# A nanobody against quinol monooxygenase YgiN

The target was quinol monooxygenase YgiN from Alphaproteobacteria: MYAVCVKFEIAAGQMAAFLPLVRTNAAASVRDEVGCHRFDVLTDATKPGQVFLYELYDDCAAFDVHLTTPHFHVFDDATNAMIVGKHLDLWDTVTP

The starting nanobody, numbered sequentially along the chain, was: EVQLVESGGGLVQPGGSLRLSCAASGRTFGLIYMAWFRQAPGQEREFVAGIFVVTGRTLYADSVRGRFTNSRDNSKNTLYLQMNSLRAEDTAVYYCAATSYIPYDLVPEASGLDYWGQGTLVTVSS

Folding the sequences together gives this model.
């Protein structure tokens, strides 16, 4: 499996708008993408303005497909201006 | 508004090597795919090599597989094409292309690429 970890820093006052959008994208990804197996949205009270995503795909090609989906494009277009920091960490091997 | 500028073209003998560069500037955030195409005189523009920006997954035309290497550097704003074992048939204008969107689950064709450079000439001749 291929793991994708995303750390977002969200602009002040934008978390309430951002969270429903990322949760909608997460649900659509697991529901509609045959190659997406997990999409967790993580928050922590001691980390205000931060959102962490833990995503699992069949392989890197399945993640390339994710980036072409309509639900990803809707999320990306709606949230682009809310994001002040983004770090992507990719892992090609997952051992349960 | 992404600008792509190719460099590194020139004259080389058969069996030689060249390295092409494509510098991307402007609003490069969100690019998801970059590719090299080439066009010989009197021919249609043909796919050479592609790279999915986020995963680094590379694609090659059969005619260049094993001879050309497509890569990006750590800056993520520059695409390279290392061309080895060059042949006369590789003579063409080489174009860099990029896009932020792939409309559905397919490998991007030239018609689906939003941004194009002006090209760099590669001539393979004695």
């Amino acid at each position: 499996m291929y793991a994708v970890c995303v750390k977002f820093e969200i602009a002040a006052g934008q978390m309430a708008a951002f969270l429903p959008l990322v949760r909608t994208n997460a649900a659509a990804s697991v529901r509609d993408e045959v190659g997406c197996h997990r999409f967790d949205v993580l928050t922590d009270a001691t980390k205000p303005g931060q959102v962490f995503l833990y995503e699992l795909y069949d392989d890197c090609a399945a993640f390339d497909v994710h980036l072409t989906t309509p639900h990803f494009h809707v999320f990306d277009d709606a949230t682009n201006a809310m994001i002040v920091g983004k770090h992507l960490d990719l892992w090609d091997t997952v051992t349960p | 508004e992404v600008q792509l500028v190719e460099s590194g073209g020139g004259l080389v003998q058969p069996g030689g090597s060249l390295r092409l560069s494509c510098a991307a500037s402007g609003r490069t955030f969100g690019l998801i795919y970059m590719a090299w195409f080439r066009q010989a005189p009197g021919q249609e523009r043909e796919f050479v090599a592609g790279i999915f920006v986020v995963t680094g997954r590379t694609l090659y035309a059969d005619s260049v597989r094993g001879r050309f290497t497509n890569s990006r550097d750590n800056s993520k704003n520059t695409l390279y094409l290392q061309m080895n074992s060059l042949r006369a048939e590789d003579t063409a204008v080489y174009y860099c292309a990029a896009t932020s969107y792939i409309p559905y689950d397919l490998v991007p064709e030239a018609s689906g690429l939003d941004y194009w450079g002006q090209g760099t000439l590669v001539t393979v001749s004695s």

All structures and effects described here were computed, and none was measured in an experiment.

## CDR2 and the helix around Asp64

The first step was F52H+T55Y+I102S. In the nanobody's CDR2, Phe52 lay against the target's Asp64, while Thr55 hydrogen-bonded to that aspartate and touched Cys60 and Phe63. Ile102, in CDR3, rested on the target's Thr68. The combination was predicted to be strongly deleterious, and the starting design remained the template for further changes. No reliable binding mode emerged, perhaps because tyrosine was too large for the threonine's place.

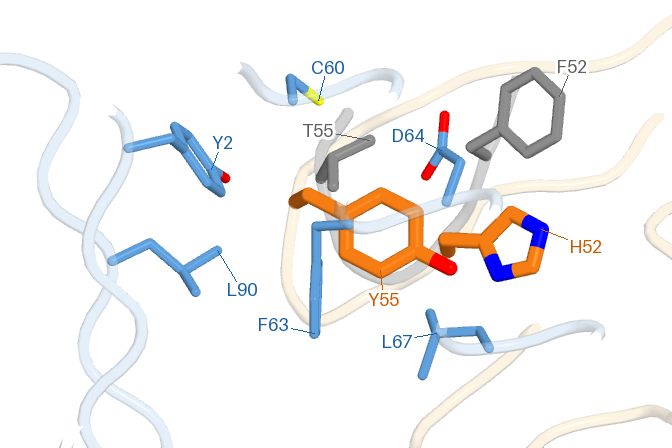
T55Y and F52H near the target's Cys60, Phe63 and Asp64, with old side chains in gray, new ones in orange and target residues in blue. In every panel, a dashed line is a polar contact in that particular model; the text follows the consensus of the predictions, so the two can differ.

Step two, F29T+V54M+T55Y+D105W, again replaced Thr55, along with Val54, which contacted the target's Phe63 and Leu67. Phe29, in CDR1, only grazed the target's Asn80, as Asp105 did Val65 and Thr68. Binding was predicted to be severely impaired, with no convincing placement of the nanobody. The shared T55Y was a suspect, though never tested alone.

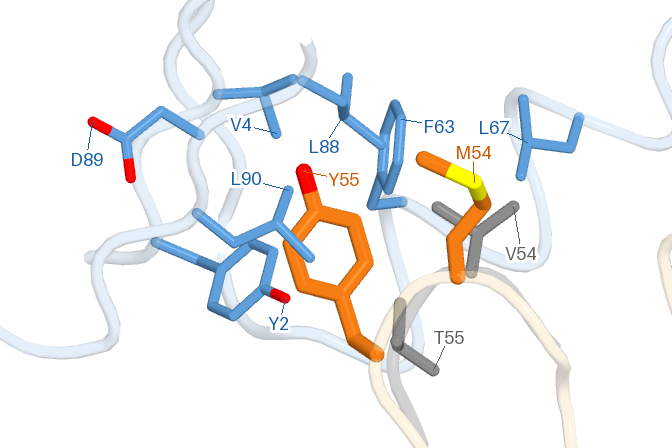
T55Y and V54M, overlaid on the earlier pose, near the target's Phe63, Leu67 and Leu88.

Step three, V54I+V107L+E109R, paired a different replacement for Val54, the neighbor of Phe63 and Leu67, with changes at two CDR3 positions that had no lasting target contact. It was predicted to improve binding greatly, and became the template. Ile54 lay against Leu67 and reached Leu88, on a target strand, while Ile102 loosened its hold on Thr68. Isoleucine keeps valine's branched shape and adds a carbon, which plausibly filled this hydrophobic patch better. Leu107 and Arg109 made no steady contact, but may have contributed indirectly.

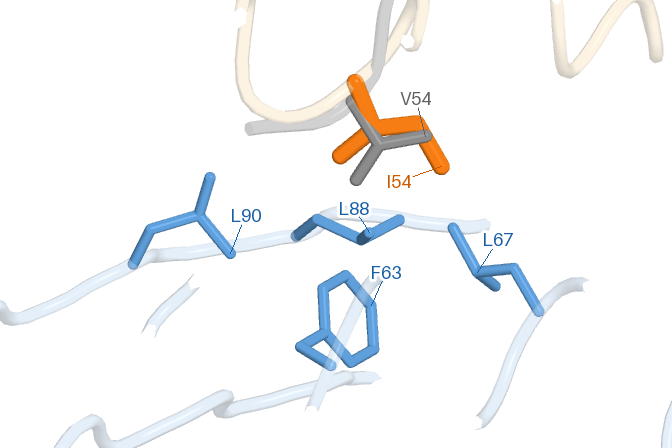
V54I beside the target's Phe63, Leu67, Leu88 and Leu90.

Next came F52S+I54Y+R57N+Y101R. Phe52 sat on Asp64 and Ile54 on Leu67 and Leu88. The nanobody's Arg57 touched Ala61 and formed a salt bridge with Asp64, and its Tyr101 leaned on the target's His73. The predicted effect was strongly deleterious, so the template stayed. The complex could not be modelled with confidence, possibly because so many contacts were disturbed together, including the charge pair that asparagine cannot supply.

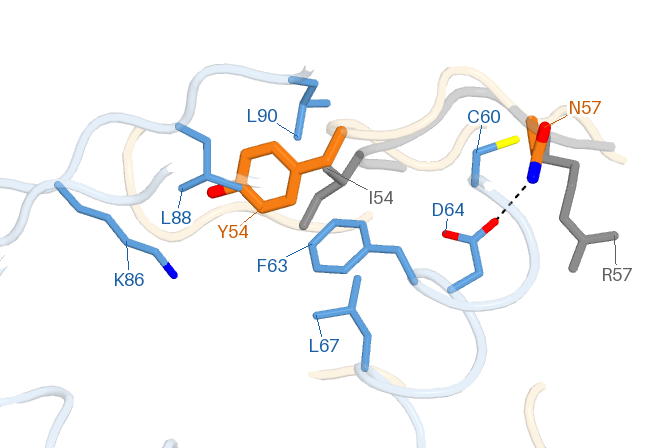
I54Y and R57N near the target's Cys60, Asp64, Leu67 and Leu88.

## CDR3 and its neighboring loops

Step five, Y101G+P103D+D105P+L107I, stayed within CDR3. Tyr101 contacted His73, Pro103 brushed Thr68, and Asp105 and Leu107 had no regular partner on the target. This set was predicted to impair binding badly and was dropped. It gave no trustworthy pose. Glycine removed the ring facing His73, and relocating a proline could also have reshaped the loop.

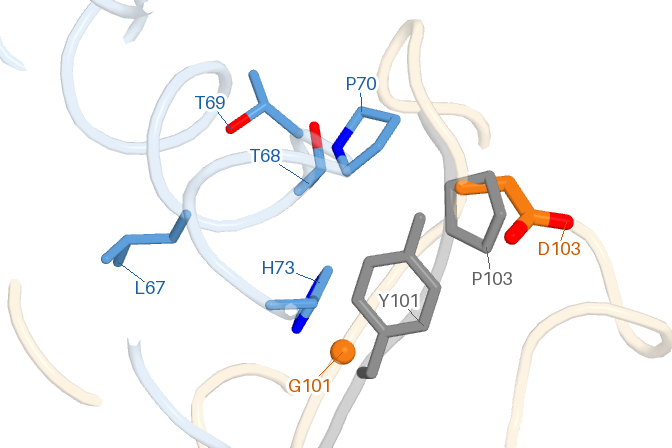
Y101G and P103D near the target's Thr68, Pro70 and His73.

In step six, F29Y+T55Y+I102N, the hydrogen-bonding Thr55 was exchanged along with two marginal contacts, Phe29 at Asn80 and Ile102 at Thr68. The prediction was strongly deleterious, with no dependable binding mode, and the template was kept. Tyrosine at 55 had now fared poorly with three sets of companions, suggesting that the space by Phe63 and Asp64 suited a small side chain.

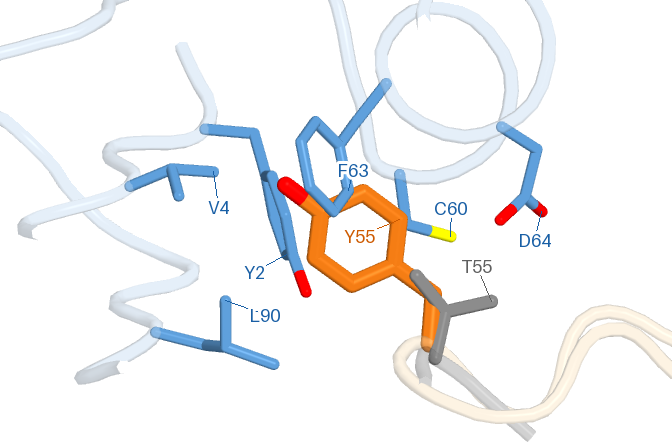
T55Y, superposed on the earlier pose, near the target's Cys60, Phe63 and Asp64.

Step seven was F29Y+R57L+Y101G+I102S. Besides those same light contacts at 29 and 102, it involved Arg57, the partner of Asp64, and Tyr101, the partner of His73. Predicted binding was greatly impaired, and the variant was set aside. Its position on the target was uncertain, as might follow from losing a salt bridge and an aromatic contact together.

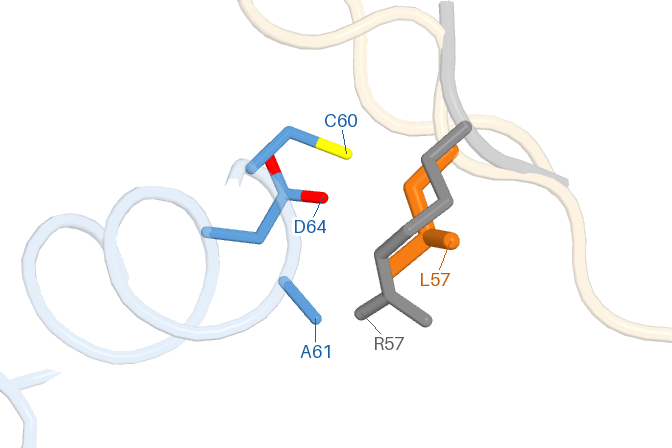
R57L, placed on the earlier pose, beside the target's Cys60, Ala61 and Asp64.

With F52G+S100F+P103D+L106G, step eight altered Phe52 on Asp64, Pro103 at the edge of Thr68, and two residues without steady contacts, Ser100 and Leu106. It was predicted to be highly deleterious, leaving the template in place. No credible complex was obtained. Removing the Phe52 ring may have left a gap over the target helix, and the new glycines may have loosened their loops.

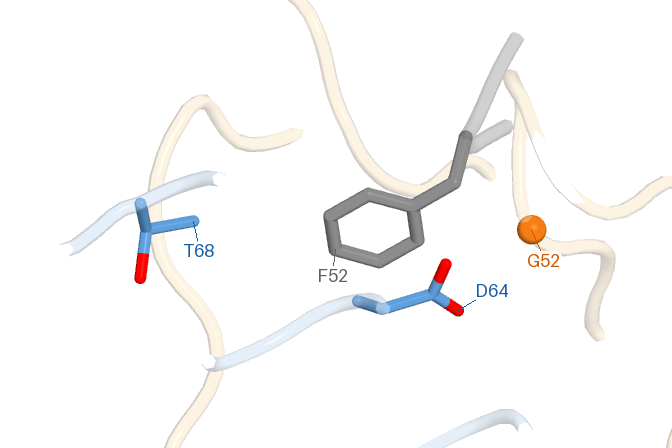
F52G beside the target's Asp64 and Thr68.

Step nine, T99V+S100D+P108R+L113F, changed four CDR3 residues, none in steady contact with the target. The set was predicted to be beneficial and was carried forward as the template. The new side chains also stayed off the target, and Thr55 lost its contact with Cys60, so the contacts did not explain the gain. An effect on loop shape was possible, but no single change could be credited.

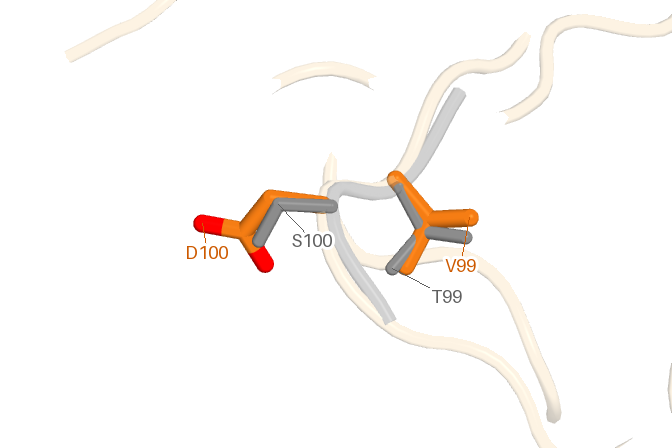
S100D and T99V, with no target residue close enough to be drawn.

## The contacts with Asp64 and His73

Step ten was R57H+Y101L+Y104Q. In this template, Arg57 lay along the target's Cys60, Ala61 and Asp64 and kept its salt bridge, Tyr101 met His73, and Tyr104 covered Val65. The changes were predicted to impair binding sharply and were not kept. His57 made only a hydrogen bond to Asp64, and Gln104 left Val65 and merely skimmed Thr68. Leu101 touched Phe72, His73 and Asp76, Ile54 gained Leu90, and Thr55 regained Cys60. These additions apparently could not repay the lost charge pair and aromatic packing.

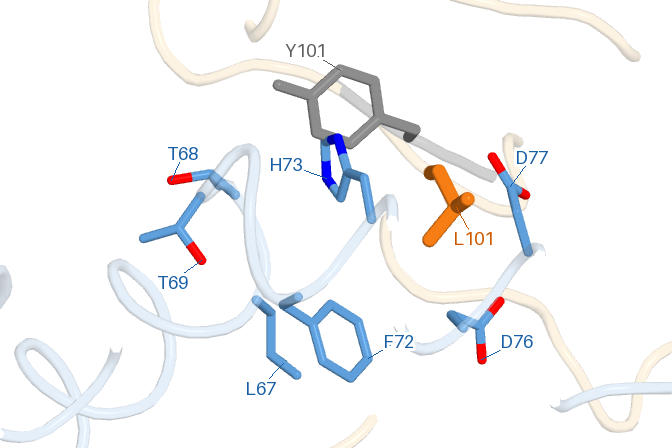
Y101L among the target's Phe72, His73 and Asp76.

Step eleven, F52H+R57L+I102H, replaced Phe52 and Arg57, both on Asp64, and Ile102, which scarcely reached Thr68. A strongly deleterious effect was predicted, and the template stood. The nanobody found no well-defined position, perhaps because leucine offered the aspartate neither charge nor hydrogen bond.

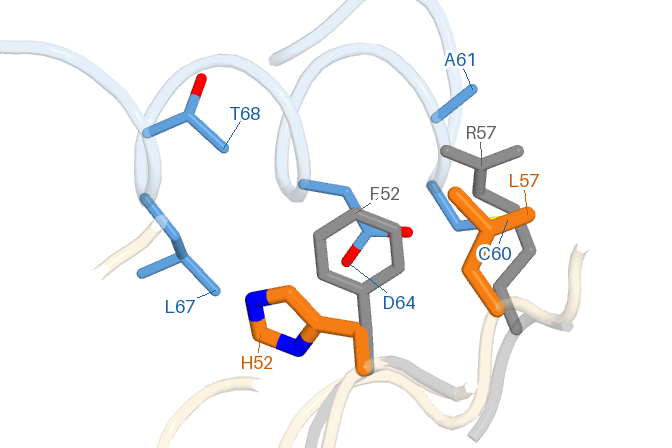
R57L and F52H, overlaid on the earlier pose, near the target's Ala61, Asp64 and Leu67.

In step twelve, F29I+F52Y+Y101E, the changes fell on three aromatic residues: Phe29 at the fringe of Asn80, Phe52 on Asp64 and Tyr101 on His73. This too was predicted to impair binding severely, and was discarded without a reliable pose. F52Y added only a hydroxyl, whereas Y101E traded a ring for a negative charge, making it the more drastic change, though not necessarily the cause.

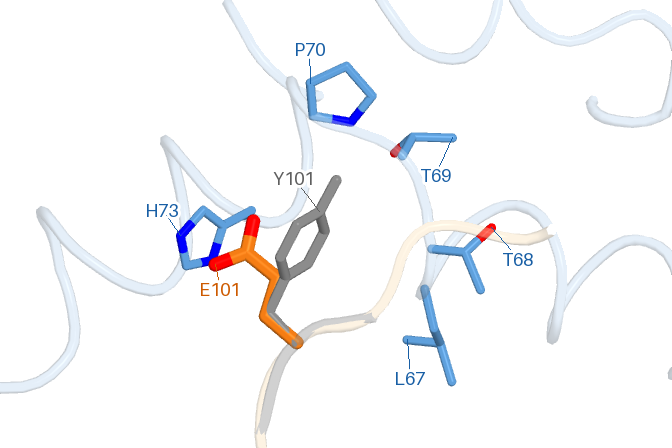
Y101E, superposed on the earlier pose, near the target's Thr68, Pro70 and His73.

Step thirteen, I32F+R57I+Y101R+Y104N, included the CDR1 residue Ile32, which rested on the target's Leu67. It also replaced the salt-bridging Arg57, Tyr101 on His73 and Tyr104 on Val65. The variant was predicted to be strongly deleterious and was not adopted. No pose could be trusted, and with contacts altered in all three loops, the damage could not be localized.

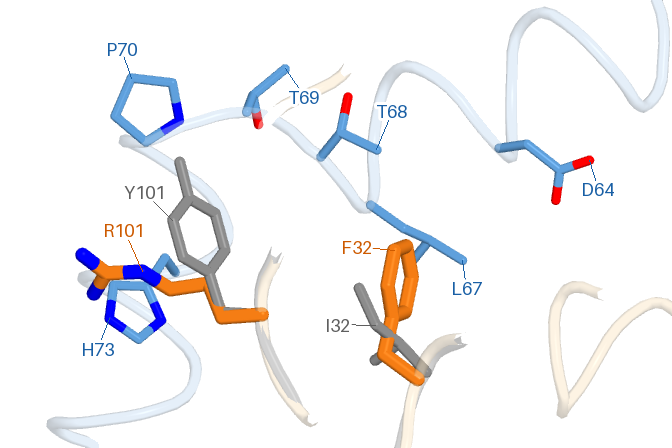
Y101R and I32F, placed on the earlier pose, near the target's Leu67 and His73.

Step fourteen, R57F+Y101R+L107V, again changed Arg57 at Asp64 and Tyr101 at His73, together with Leu107, by then just grazing Thr68. Binding was predicted to be much impaired, so the template was retained. The nanobody shifted on the target. Phe57 kept Cys60 and Ala61 but lost Asp64, and Val107 had no steady contact. Arg101 touched His73 and formed salt bridges with Asp76 and Asp77, yet charge pairs there seemed unable to substitute for the original arrangement.

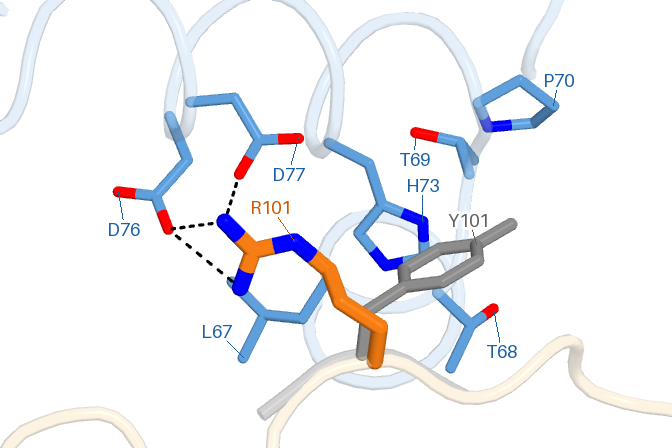
Y101R near the target's His73, Asp76 and Asp77.

## Around Thr68 and the Leu67 patch

Step fifteen was D100Y+P103D+G112A+F113L. Of these CDR3 residues, only Pro103 reached the target, lightly, at Thr68. The predicted effect was neutral, and the template did not change. Asp103 likewise brushed Thr68, and the others made no steady contact. Thr55 regained Cys60, while Arg57 lost its packing against Cys60 and Asp64. This suggested that Asp100 and Phe113 were not essential to the gain in step nine, and that P103D alone was unlikely to explain steps five and eight.

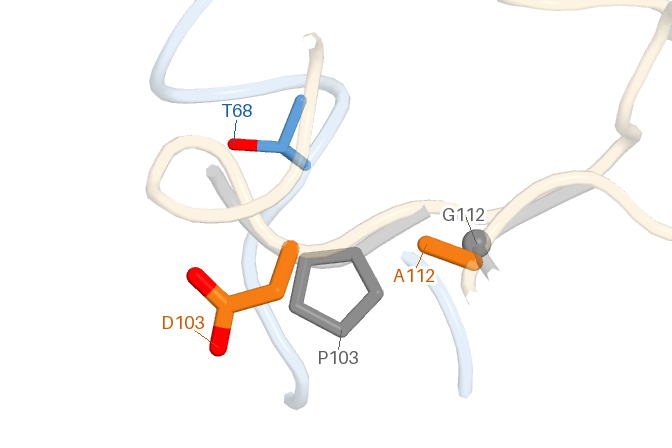
P103D and G112A, with the target's Thr68.

Step sixteen, I32F+R57K+Y101E+P103V, involved Ile32 on Leu67, Arg57 on Asp64, Tyr101 on His73 and Pro103 near Thr68. It was predicted to be highly deleterious, gave no convincing complex, and was rejected. Lysine preserved the positive charge at 57 but lacks arginine's broad hydrogen-bonding group. That might have mattered, although I32F and Y101E had each appeared in a poorly faring variant before.

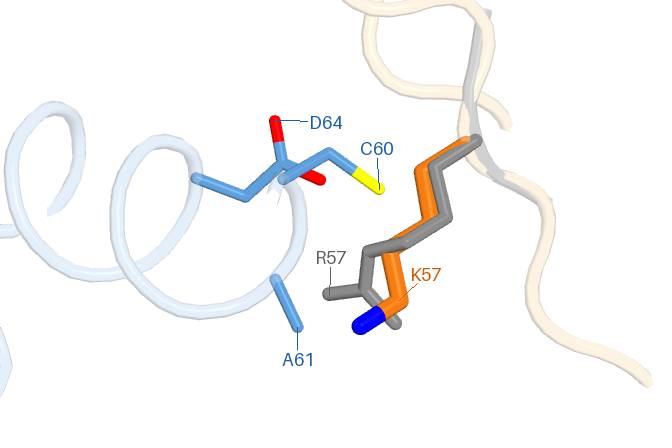
R57K, overlaid on the earlier pose, beside the target's Cys60, Ala61 and Asp64.

In step seventeen, T55H+R57V+Y101S+I102Y, both polar partners of Asp64, Thr55 and Arg57, were replaced, as were Tyr101 on His73 and Ile102 beside Thr68. The set was predicted to impair binding heavily, and the template remained. No reliable pose emerged. Histidine, like tyrosine, may have crowded position 55, while valine could not pair with the aspartate.

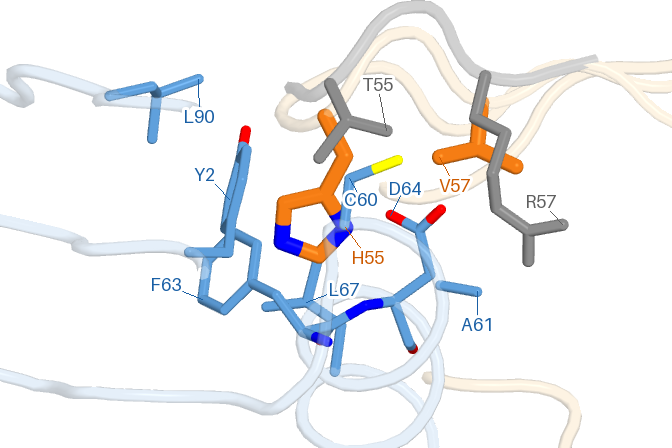
T55H and R57V, superposed on the earlier pose, near the target's Cys60, Phe63 and Asp64.

Step eighteen was F29N+I54W+Y101T+P103R. Ile54 sat against Phe63, Leu67 and Leu88, Tyr101 met His73, and Phe29 and Pro103 lightly touched Asn80 and Thr68, respectively. The prediction was strongly deleterious, and the template was kept. Trp54 and Thr101 retained their predecessors' partners and Arg103 still grazed Thr68, but Asn29 had no steady contact. Thr55 regained Cys60, and Arg57 lost packing on Cys60 and Asp64. Similar shifts had been harmless in step fifteen, so the contacts explained little. Tryptophan's bulk or the missing ring at 101 may have worsened the fit.

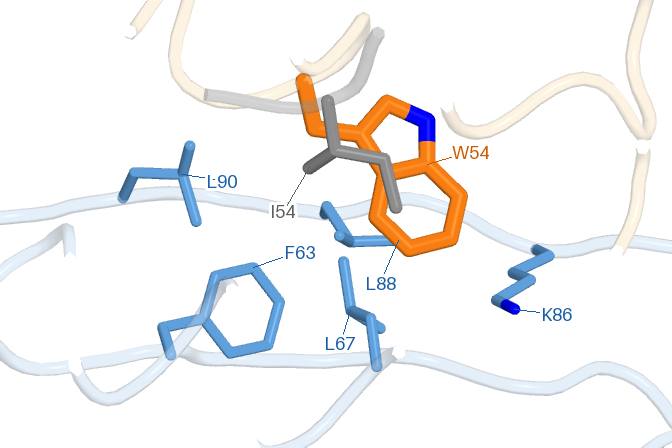
I54W against the target's Phe63, Leu67 and Leu88.

## The interface as a whole

The best design was the template from step nine, carrying V54I+T99V+S100D+V107L+P108R+E109R+L113F. It was predicted to bind far better than the starting nanobody, and its interface was modelled with moderate confidence.

Its sequence was: EVQLVESGGGLVQPGGSLRLSCAASGRTFGLIYMAWFRQAPGQEREFVAGIFVITGRTLYADSVRGRFTNSRDNSKNTLYLQMNSLRAEDTAVYYCAAVDYIPYDLLRRASGFDYWGQGTLVTVSS

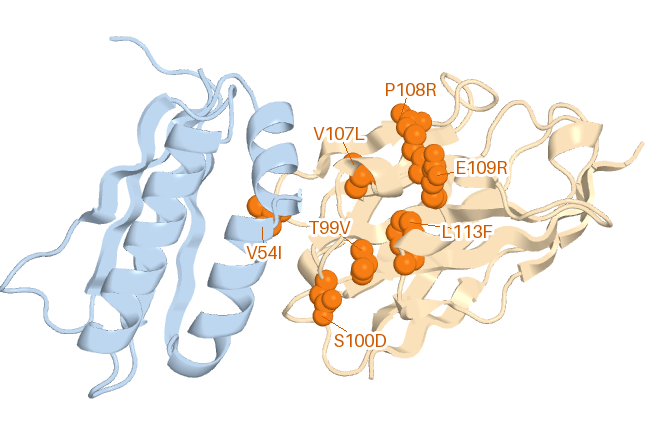
The final complex, with the target in pale blue, the nanobody in pale orange and the side chains that differ from the start as orange spheres.

The predictions favored a binder built around the target's Asp64, with arginine at 57 for the salt bridge, a small hydrogen-bonding threonine at 55, and phenylalanine at 52 packed alongside. The hydrophobic patch of Phe63, Leu67 and Leu88 was best served by a branched aliphatic residue, isoleucine at 54, with Ile32 also resting on Leu67. In CDR3, the predictions favored keeping Tyr101 against His73 and Tyr104 against Val65.

They weighed against rings at 55, methionine or aromatic residues at 54, and every replacement tried at 32, 52, 57, 101 and 104, even where new contacts appeared. Because changes always came in groups, these preferences remained inferences. The room for variation lay mainly at CDR3 positions with little or no target contact, provided the residues facing Asp64 and His73 were preserved.